The target was the cupin domain protein from Treponema phagedenis.

Target sequence: MVITKSEMTTRVQNELKGGKGEVRIIDYFKNDLVPNCKLFSEMTIPAGGSIGEHTHLNETEVYVIRSGSAIVTDSGKDLPAAAGDIVVTGHNQSHSIRNAGDTPLIITAVIVTE

Starting antibody Fv, numbered sequentially along each chain: VH: QVQLQESGAEVMKPGASVKISCKATGYSFTRYDMEWMKQRPGGGLEYIGEISPGNGKTYYNEKFKGKATFTADTSSNTAYMQLSSLTSEDSAVYYCARDSYFDYYWGQGTTLTVSS VL: DIELTQSPATLSVTPGDSVSLSCRASQSVHKNLHWYQQKSHEPPRLLIKYATQLDSGIPSRFSGSGSGTDFTLSINSVETEDFGMYFCGQDLSGMRTFGGGTKLEIK

In silico complex, binder last:
Amino acid sequence: MVITKSEMTTRVQNELKGGKGEVRIIDYFKNDLVPNCKLFSEMTIPAGGSIGEHTHLNETEVYVIRSGSAIVTDSGKDLPAAAGDIVVTGHNQSHSIRNAGDTPLIITAVIVTE
Amino acid sequence: QVQLQESGAEVMKPGASVKISCKATGYSFTRYDMEWMKQRPGGGLEYIGEISPGNGKTYYNEKFKGKATFTADTSSNTAYMQLSSLTSEDSAVYYCARDSYFDYYWGQGTTLTVSS
Amino acid sequence: DIELTQSPATLSVTPGDSVSLSCRASQSVHKNLHWYQQKSHEPPRLLIKYATQLDSGIPSRFSGSGSGTDFTLSINSVETEDFGMYFCGQDLSGMRTFGGGTKLEIK
């Protein structure tokens, strides 16, 4: 099966998870197409923008950094992430991510249940 | 649009068991977790726990282990909470709620009265 | 478990007064603090999400402030429909916890 870009839903979230700025989201599919997958989306975080701190219970979230540069807060530590890096959070851990650069930060976000 | 329809009010005797239902419409039932909350008269809210309907995994607040049991029926898009060995301490309004990445919806509540 | 302490327990006011309700967390919840209104025999209604964001359809006389451990819900010029219970709740910790509530009542 191929899902074309025109079939995907776009949404916008201001201050997502208590962050900053307008995050643009492309949902790759609308329903339970992939078992145990709660989220599979492209997210675009503007310069000065962020996704706020949040926690994952019985699930794992993965960010794939597609372009731009990020600072990820993980267990109170700020860690840089660049294009090609991945960020993995689960097991009742919390994280946040912010755009560290002047160009859009583009990530793919996936949440898988355990 | 998301709707969570809970079962009707219950009057029960001590020692009995009760099963409260929460029927979900307007979203993919197996995609998001279903949470349960307790509210005693004049009291605050307590989180009981949650179920992931897609795989049946549960998480319970330690206070409610042995008291509450969650199940889900994916053919009817309905989550269930069973409360066992009822006492007057179990008299409360019980809410289901659906948590997604972007929003949070509450059921209308089920009033449980446990009296002799 | 993150404990949320609300104060005052009861707040008696006249319509038109402006009020502030407090919620304090036992450890930092960042901005993961939400405010709910509850009227008799109704489910909780979300007012403020992530400490400061007004939920859709909520009147602008409601506002929220704070981050970390100290949070405030403000109501500018209380209206008669505002009387009822107000709860804070956090979802940063994997298990949700709620404050004991503040009752807003007519003086």
């Amino acid at each position: 099966m191929v899902i074309t870009k025109s079939e995907m839903t776009t949404r916008v979230q201001n201050e997502l998870k208590g962050g900053k700025g307008e995050v643009r989201i492309i949902d790759y599919f609308k329903n339970d197409l992939v078992p145990n997958c709660k989220l599979f989306s492209e997210m675009t975080i503007p310069a000065g923008g962020s996704i706020g701190e949040h926690t994952h219970l019985n699930e794992t979230e993965v960010y794939v950094i597609r372009s731009g540069s990020a600072i990820v807060t993980d267990s109170g530590k700020d860690l840089p992430a660049a294009a090609g890096d991945i960020v993995v959070t689960g097991h009742n851990q919390s994280h946040s991510i912010r755009n560290a650069g002047d160009t859009p930060l583009i990530i793919t976000a996936v949440i898988v249940t355990e | 649009q998301v709707q969570l329809q809970e079962s009707g009010a219950e009057v029960m005797k001590p020692g009995a068991s009760v099963k409260i239902s929460c029927k979900a419409t307007g979203y993919s039932f197996t995609r998001y977790d279903m949470e349960w909350m307790k509210q005693r008269p004049g009291g605050g809210l307590e989180y009981i726990g949650e179920i992931s309907p897609g795989n049946g995994k549960t998480y319970y607040n330690e206070k409610f282990k042995g008291k509450a049991t969650f199940t889900a029926d994916t053919s009817s898009n309905t989550a269930y909470m069973q409360l066992s060995s009822l006492t007057s301490e179990d008299s409360a309004v019980y809410y289901c709620a659906r948590d997604s990445y972007f929003d949070y919806y509450w059921g209308q509540g089920t009033t449980l009265t446990v009296s002799s | 478990d993150i404990e949320l302490t609300q104060s005052p327990a009861t707040l008696s006011v006249t319509p038109g007064d402006s009020v502030s309700l407090s919620c304090r967390a036992s450890q930092s919840v960042h901005k993961n603090l939400h405010w709910y209104q509850q009227k008799s025999h109704e489910p909780p209604r979300l007012l403020i999400k992530y400490a400061t964001q007004l939920d859709s359809g909520i009147p602008s006389r409601f506002s929220g402030s704070g981050s970390g451990t100290d949070f405030t819900l403000s109501i500018n010029s209380v209206e008669t429909e505002d009387f009822g219970m107000y709860f804070c709740g956090q979802d940063l910790s994997g298990m949700r916890t709620f404050g004991g509530g503040t009752k807003l009542e007519i003086k």

All structures and effects here were computed, not measured, with each effect resting on a prediction model's assessment of the interface.

The first candidate, H:F102Y + L:Q53Y, ranked about level with the starting design, which remained the parent. In CDR-H3, H:Y102 lay against the same target residues as the phenylalanine (R11, Q13, L16, I25 and L39), so this partly hydrophobic patch seemed to have room for a hydroxyl. In CDR-L2, L:Y53 traded the glutamine's hydrogen bond to the target's E15 backbone for packing that extended from E15 to N14.

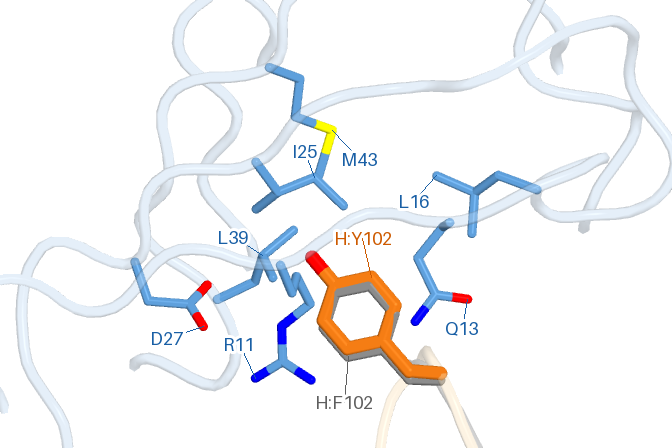
H:F102Y is shown with the old side chain gray, the new one orange and target residues, including R11, L16, I25 and L39, blue. Throughout, dashed lines are the polar contacts of just the one model drawn; the text follows the consensus of the predictions, so the two can differ.

H:D33Y + L:L92F ranked higher and became the parent. In CDR-H1, H:D33 had formed a salt bridge with target K38 but sat near the like charge of E59. The tyrosine instead packed against target N58 and T113 and hydrogen-bonded to the backbones of N58 and E114. In CDR-L3, L:F92 kept the leucine's contact with target E53 and its backbone bond to T55, while also reaching H54 and S94. Both rings plausibly covered more surface, though this candidate could not separate their contributions.

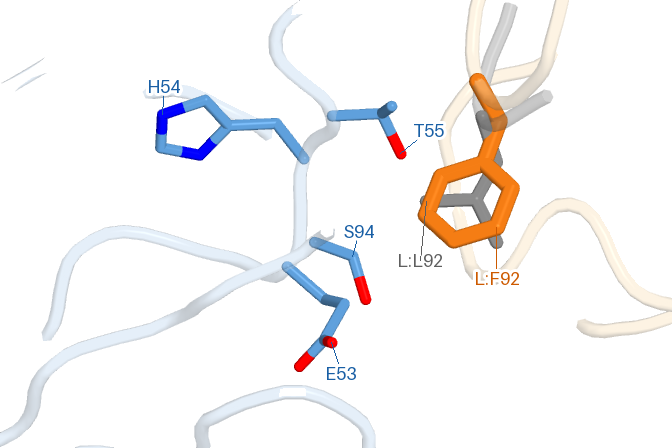
L:L92F is shown beside target E53, H54, T55 and S94.

The CDR-H2 edit H:S52N was predicted to be beneficial and was carried forward. The serine had only grazed target N36 and T113, whereas the asparagine hydrogen-bonded to both, and nearby H:N55 gained a bond to N36. The longer amide probably spanned a gap that the hydroxyl could not.

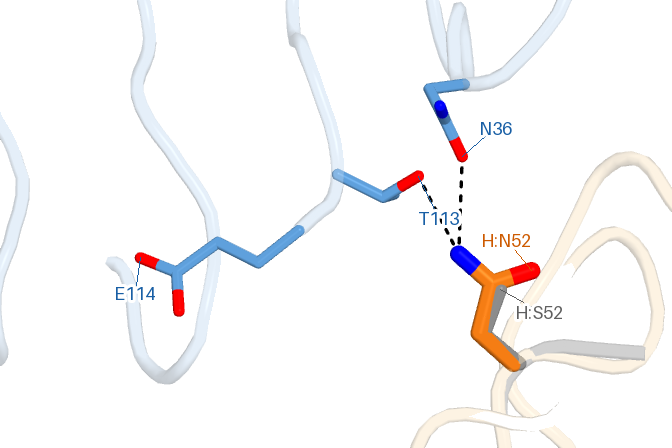
H:S52N is shown with target N36, T113 and E114.

L:F92V + L:G94A, both in CDR-L3, ranked far lower than the parent. Valine preserved the backbone bond to target T55 but lost the ring's packing against E53, H54, T55 and S94. L:A94 rested against target N92, where the glycine backbone had made a hydrogen bond. Either loss could have been responsible.

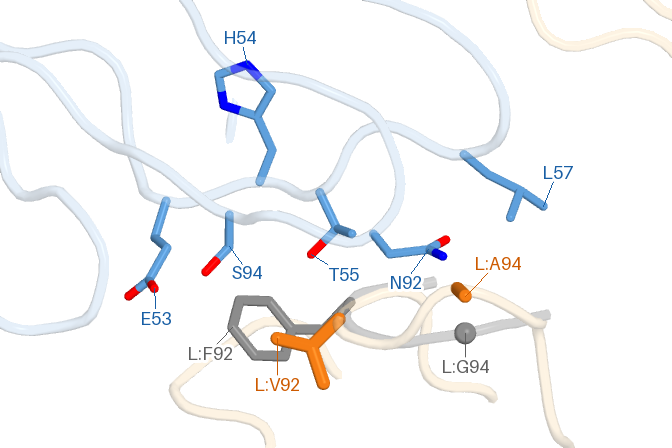
L:F92V + L:G94A is shown with target E53, H54, T55, N92 and S94.

H:R31K + H:Y33P + H:Y101N was predicted to be strongly deleterious. In CDR-H1, H:R31 had bonded to the target backbone at F29, K30 and K38, but lysine reached only that of N31, and H:P33 made no lasting contact. In CDR-H3, H:Y101 had nestled among target L16, K17, L39, M43 and I111, a surface the asparagine merely skimmed. With three sites disturbed together, no single edit could be blamed.

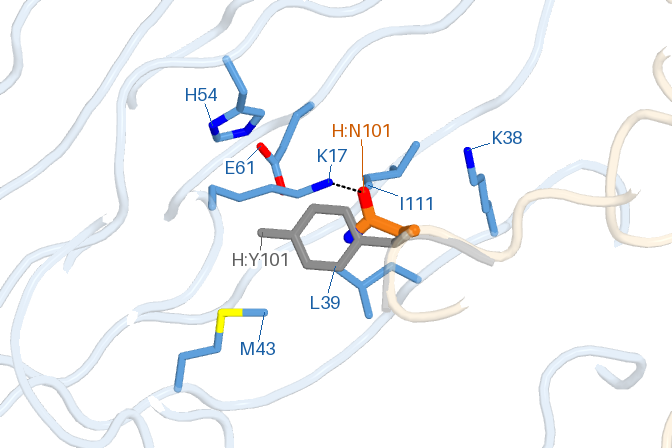
H:Y101N is shown with target residues including K17, L39, M43 and I111.

H:S28T was predicted to be neutral, and the parent kept its serine. This CDR-H1 residue went from brushing target N31 and D32 to packing against them, but an extra methyl group apparently offered little to such a polar loop.

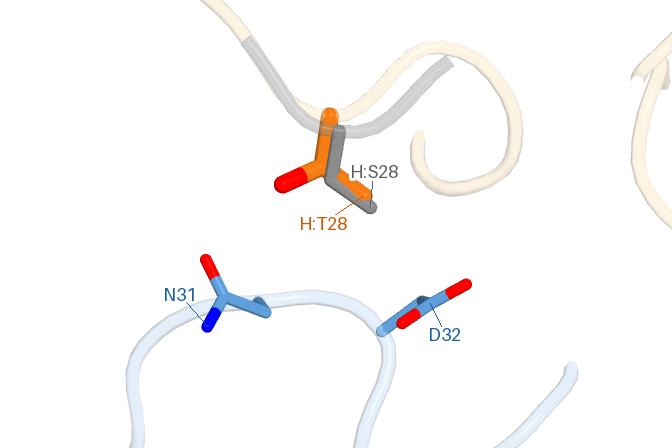
H:S28T is shown next to target N31 and D32.

With H:D99Y + H:F102D in CDR-H3, the candidate ranked far lower. It could not be placed reliably on the target, so its new contacts were unknown. H:D99 had made only slight contact with target K38, while H:F102 had covered the patch around L16, I25 and L39. A carboxylate would suit those hydrophobic residues poorly, although the bulk of H:Y99 may also have interfered.

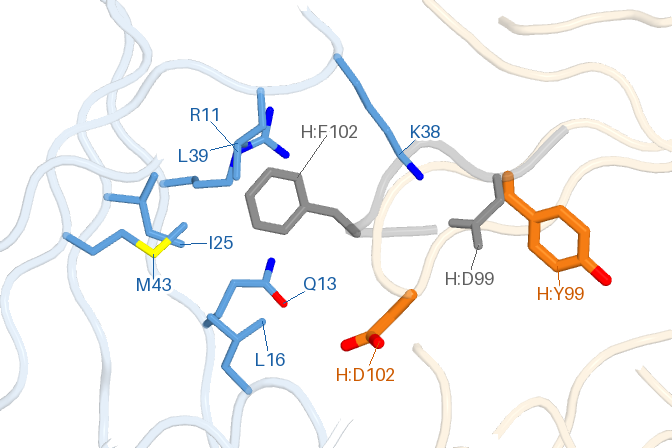
H:D99Y + H:F102D is laid onto the parent's pose, near target L16, I25, K38 and L39.

On its own, H:Y101N was predicted to be strongly deleterious, and no dependable binding arrangement emerged. The parent's tyrosine had packed against target L16, K17, L39, M43 and I111, with its backbone bonded to K17. A small polar amide presumably could not replace a ring in that largely hydrophobic site, which suggested that H:Y101 anchored the interface.

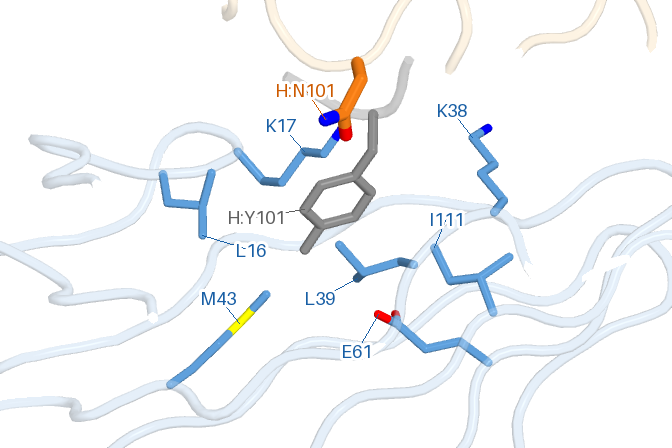
H:Y101N is laid onto the parent's pose, among target L16, K17, L39, M43 and I111.

The reversion H:Y33D ranked lower. The tyrosine's packing against target N58 and T113 disappeared, as did its bonds to the N58 and E114 backbones. The aspartate found no stable partner, not even its original salt bridge with target K38. This isolated a contribution from H:Y33, probably owed to its reach and its pairing of a ring with a hydroxyl.

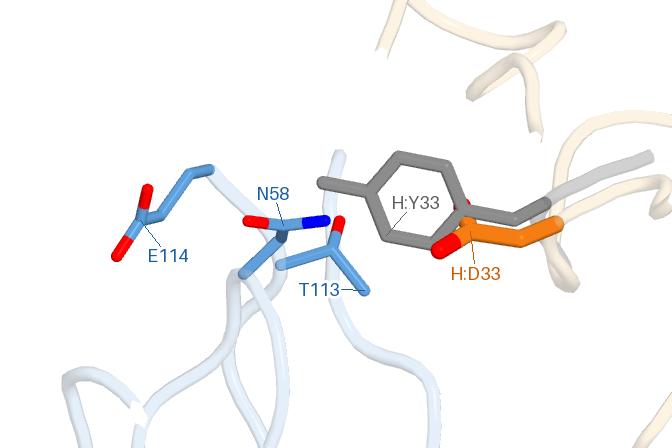
H:Y33D is shown with target N58, T113 and E114.

L:F92W ranked far below the parent. The phenylalanine had sat against target E53, H54, T55 and S94, but the tryptophan turned up on a different patch, at V12, N14 and E22. Heavy-chain contacts also slipped, including that of H:Y101 with target M43. The indole was perhaps too large for the original site and shifted the pose.

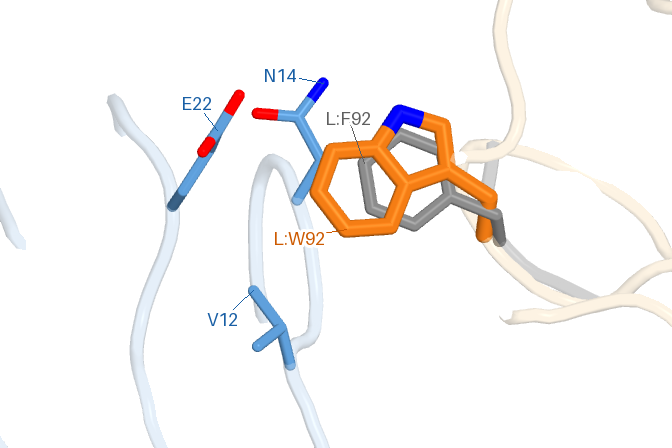
L:F92W is shown with the old binder laid onto the new pose, near target V12, N14 and E22.

H:T58S + H:S100D + L:M95P was predicted to be beneficial and became the parent. The edited residues' contacts did not explain why. Before and after, H:58 in CDR-H2 had no persistent contact, H:100 in CDR-H3 only grazed target K38, and L:95 in CDR-L3 only grazed target L57. Elsewhere, L:H30 gained a hydrogen bond to target E53 and H:N55 lost its bond to N36. The aspartate may have complemented the lysine's charge, or the proline may have stiffened its loop.

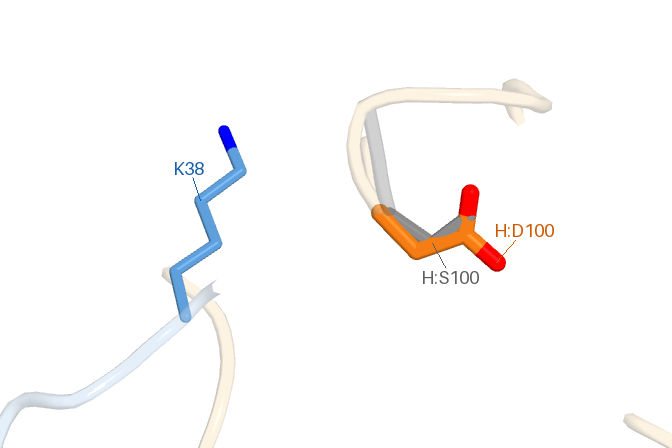
H:S100D is shown near target K38.

The candidate H:R31W + H:Y33H + H:D99E ranked lower. H:W31 replaced the arginine's bonds to the target backbone at F29, K30, N31 and K38 with packing along that loop and a bond to the V34 backbone. H:H33 kept the tyrosine's contacts. H:E99 reached target K38 to form a salt bridge, but also approached E59. Lost hydrogen bonds or repulsion between the acids may have outweighed the new contacts.

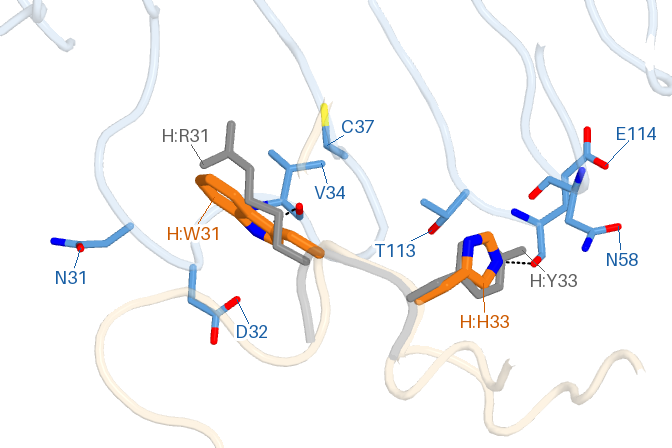
H:R31W + H:Y33H is shown with target N31, D32, V34, N58, T113 and E114.

For H:Y33D + L:F92H + L:P95L, the predicted effect was strongly deleterious. H:D33 again lost everything the tyrosine had touched. L:H92 held on to target E53 and T55 but no longer packed against S94, and L:L95, like the proline, scarcely met target L57. The aspartate had been unfavorable alone in an earlier parent, so it probably explained part of this larger drop.

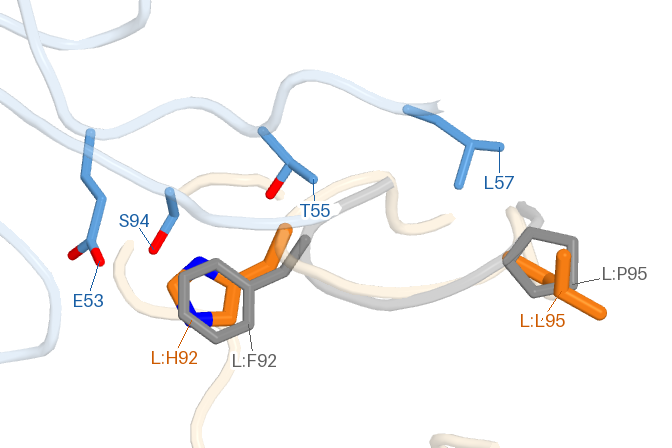
L:F92H + L:P95L is shown with target E53, T55, L57 and S94.

H:R31H + H:K57H + H:Y59T ranked much lower. H:H31 gave up the arginine's backbone partners, instead packing against target D32 and bonding to the V34 and C37 backbones. In CDR-H2, H:57 stayed at the fringe of target E114, while H:T59 exchanged the tyrosine's packing on N58 and bond to E114 for a bond to N58. Shortening H:31 and H:59 seemed the likelier cause, though neither edit was isolated.

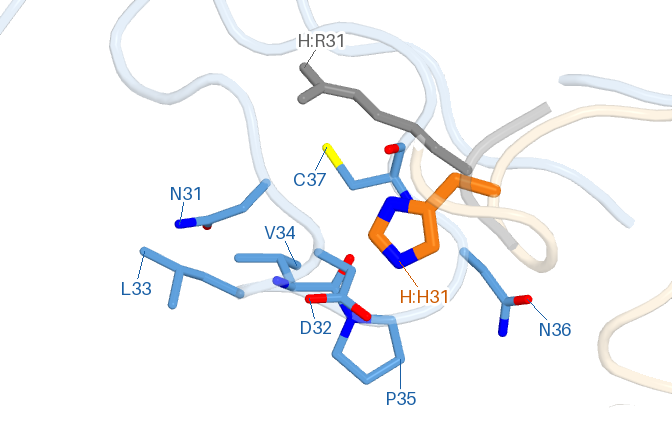
H:R31H is shown along target residues N31 to C37.

H:D100A + H:F102L was predicted to be strongly deleterious, and the complex could not be modelled with confidence. The edits removed a charge near target K38 and the ring that had lain against R11, Q13, L16, I25 and L39. Since earlier parents had managed with serine at H:100, the missing ring was the stronger suspect, leucine being hydrophobic but lacking a broad, flat face.

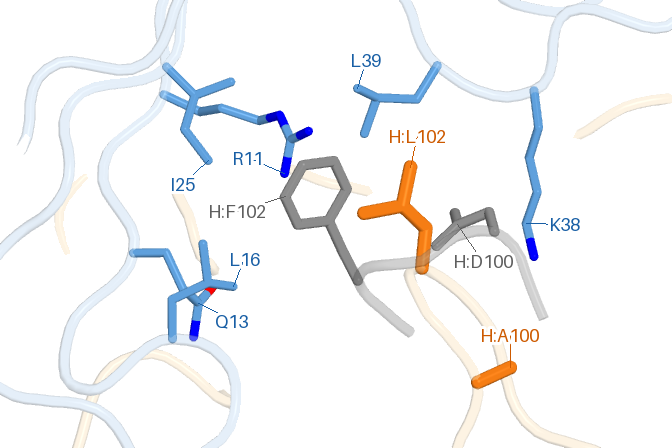
H:D100A + H:F102L is shown with target R11, Q13, L16, I25, K38 and L39.

The best design carried H:D33Y + H:S52N + H:T58S + H:S100D + L:L92F + L:M95P. It ranked far higher than the start, with a confidently predicted interface.

Final sequence: VH: QVQLQESGAEVMKPGASVKISCKATGYSFTRYYMEWMKQRPGGGLEYIGEINPGNGKSYYNEKFKGKATFTADTSSNTAYMQLSSLTSEDSAVYYCARDDYFDYYWGQGTTLTVSS VL: DIELTQSPATLSVTPGDSVSLSCRASQSVHKNLHWYQQKSHEPPRLLIKYATQLDSGIPSRFSGSGSGTDFTLSINSVETEDFGMYFCGQDFSGPRTFGGGTKLEIK

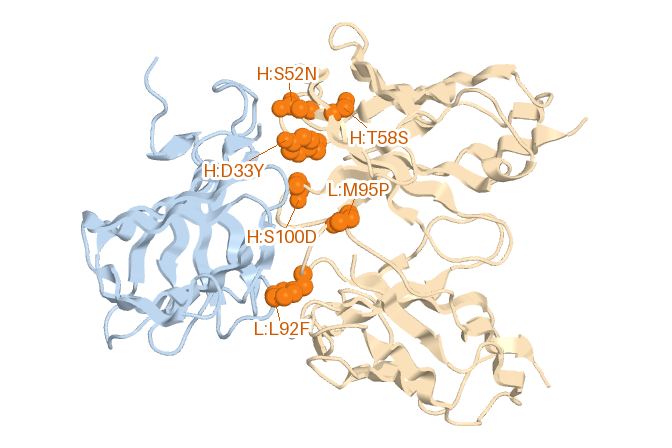
The whole final complex is shown with the target pale blue, the binder pale orange and side chains that differ from the start as orange spheres.

Against this target, the predictions favored well-fitted aromatic rings supported by hydrogen bonds. In CDR-H3, that meant tyrosine at H:101 against target L16, L39, M43 and I111, and apparently phenylalanine or tyrosine at H:102 against L16, I25 and L39. They also favored tyrosine at H:33 for target N58, T113 and E114, and phenylalanine at L:92 beside E53 and S94. Among polar residues, asparagine at H:52 was preferred, bridging target N36 and T113. Arginine at H:31 seemed worth keeping for its bonds to the target backbone, though it was never edited alone, and H:S58, H:D100 and L:P95 were supported only as a group. The clearest things to avoid were asparagine at H:101, aspartate at H:33 and tryptophan at L:92. Combined edits also argued, less directly, against non-aromatic residues at H:102 and against valine or histidine at L:92.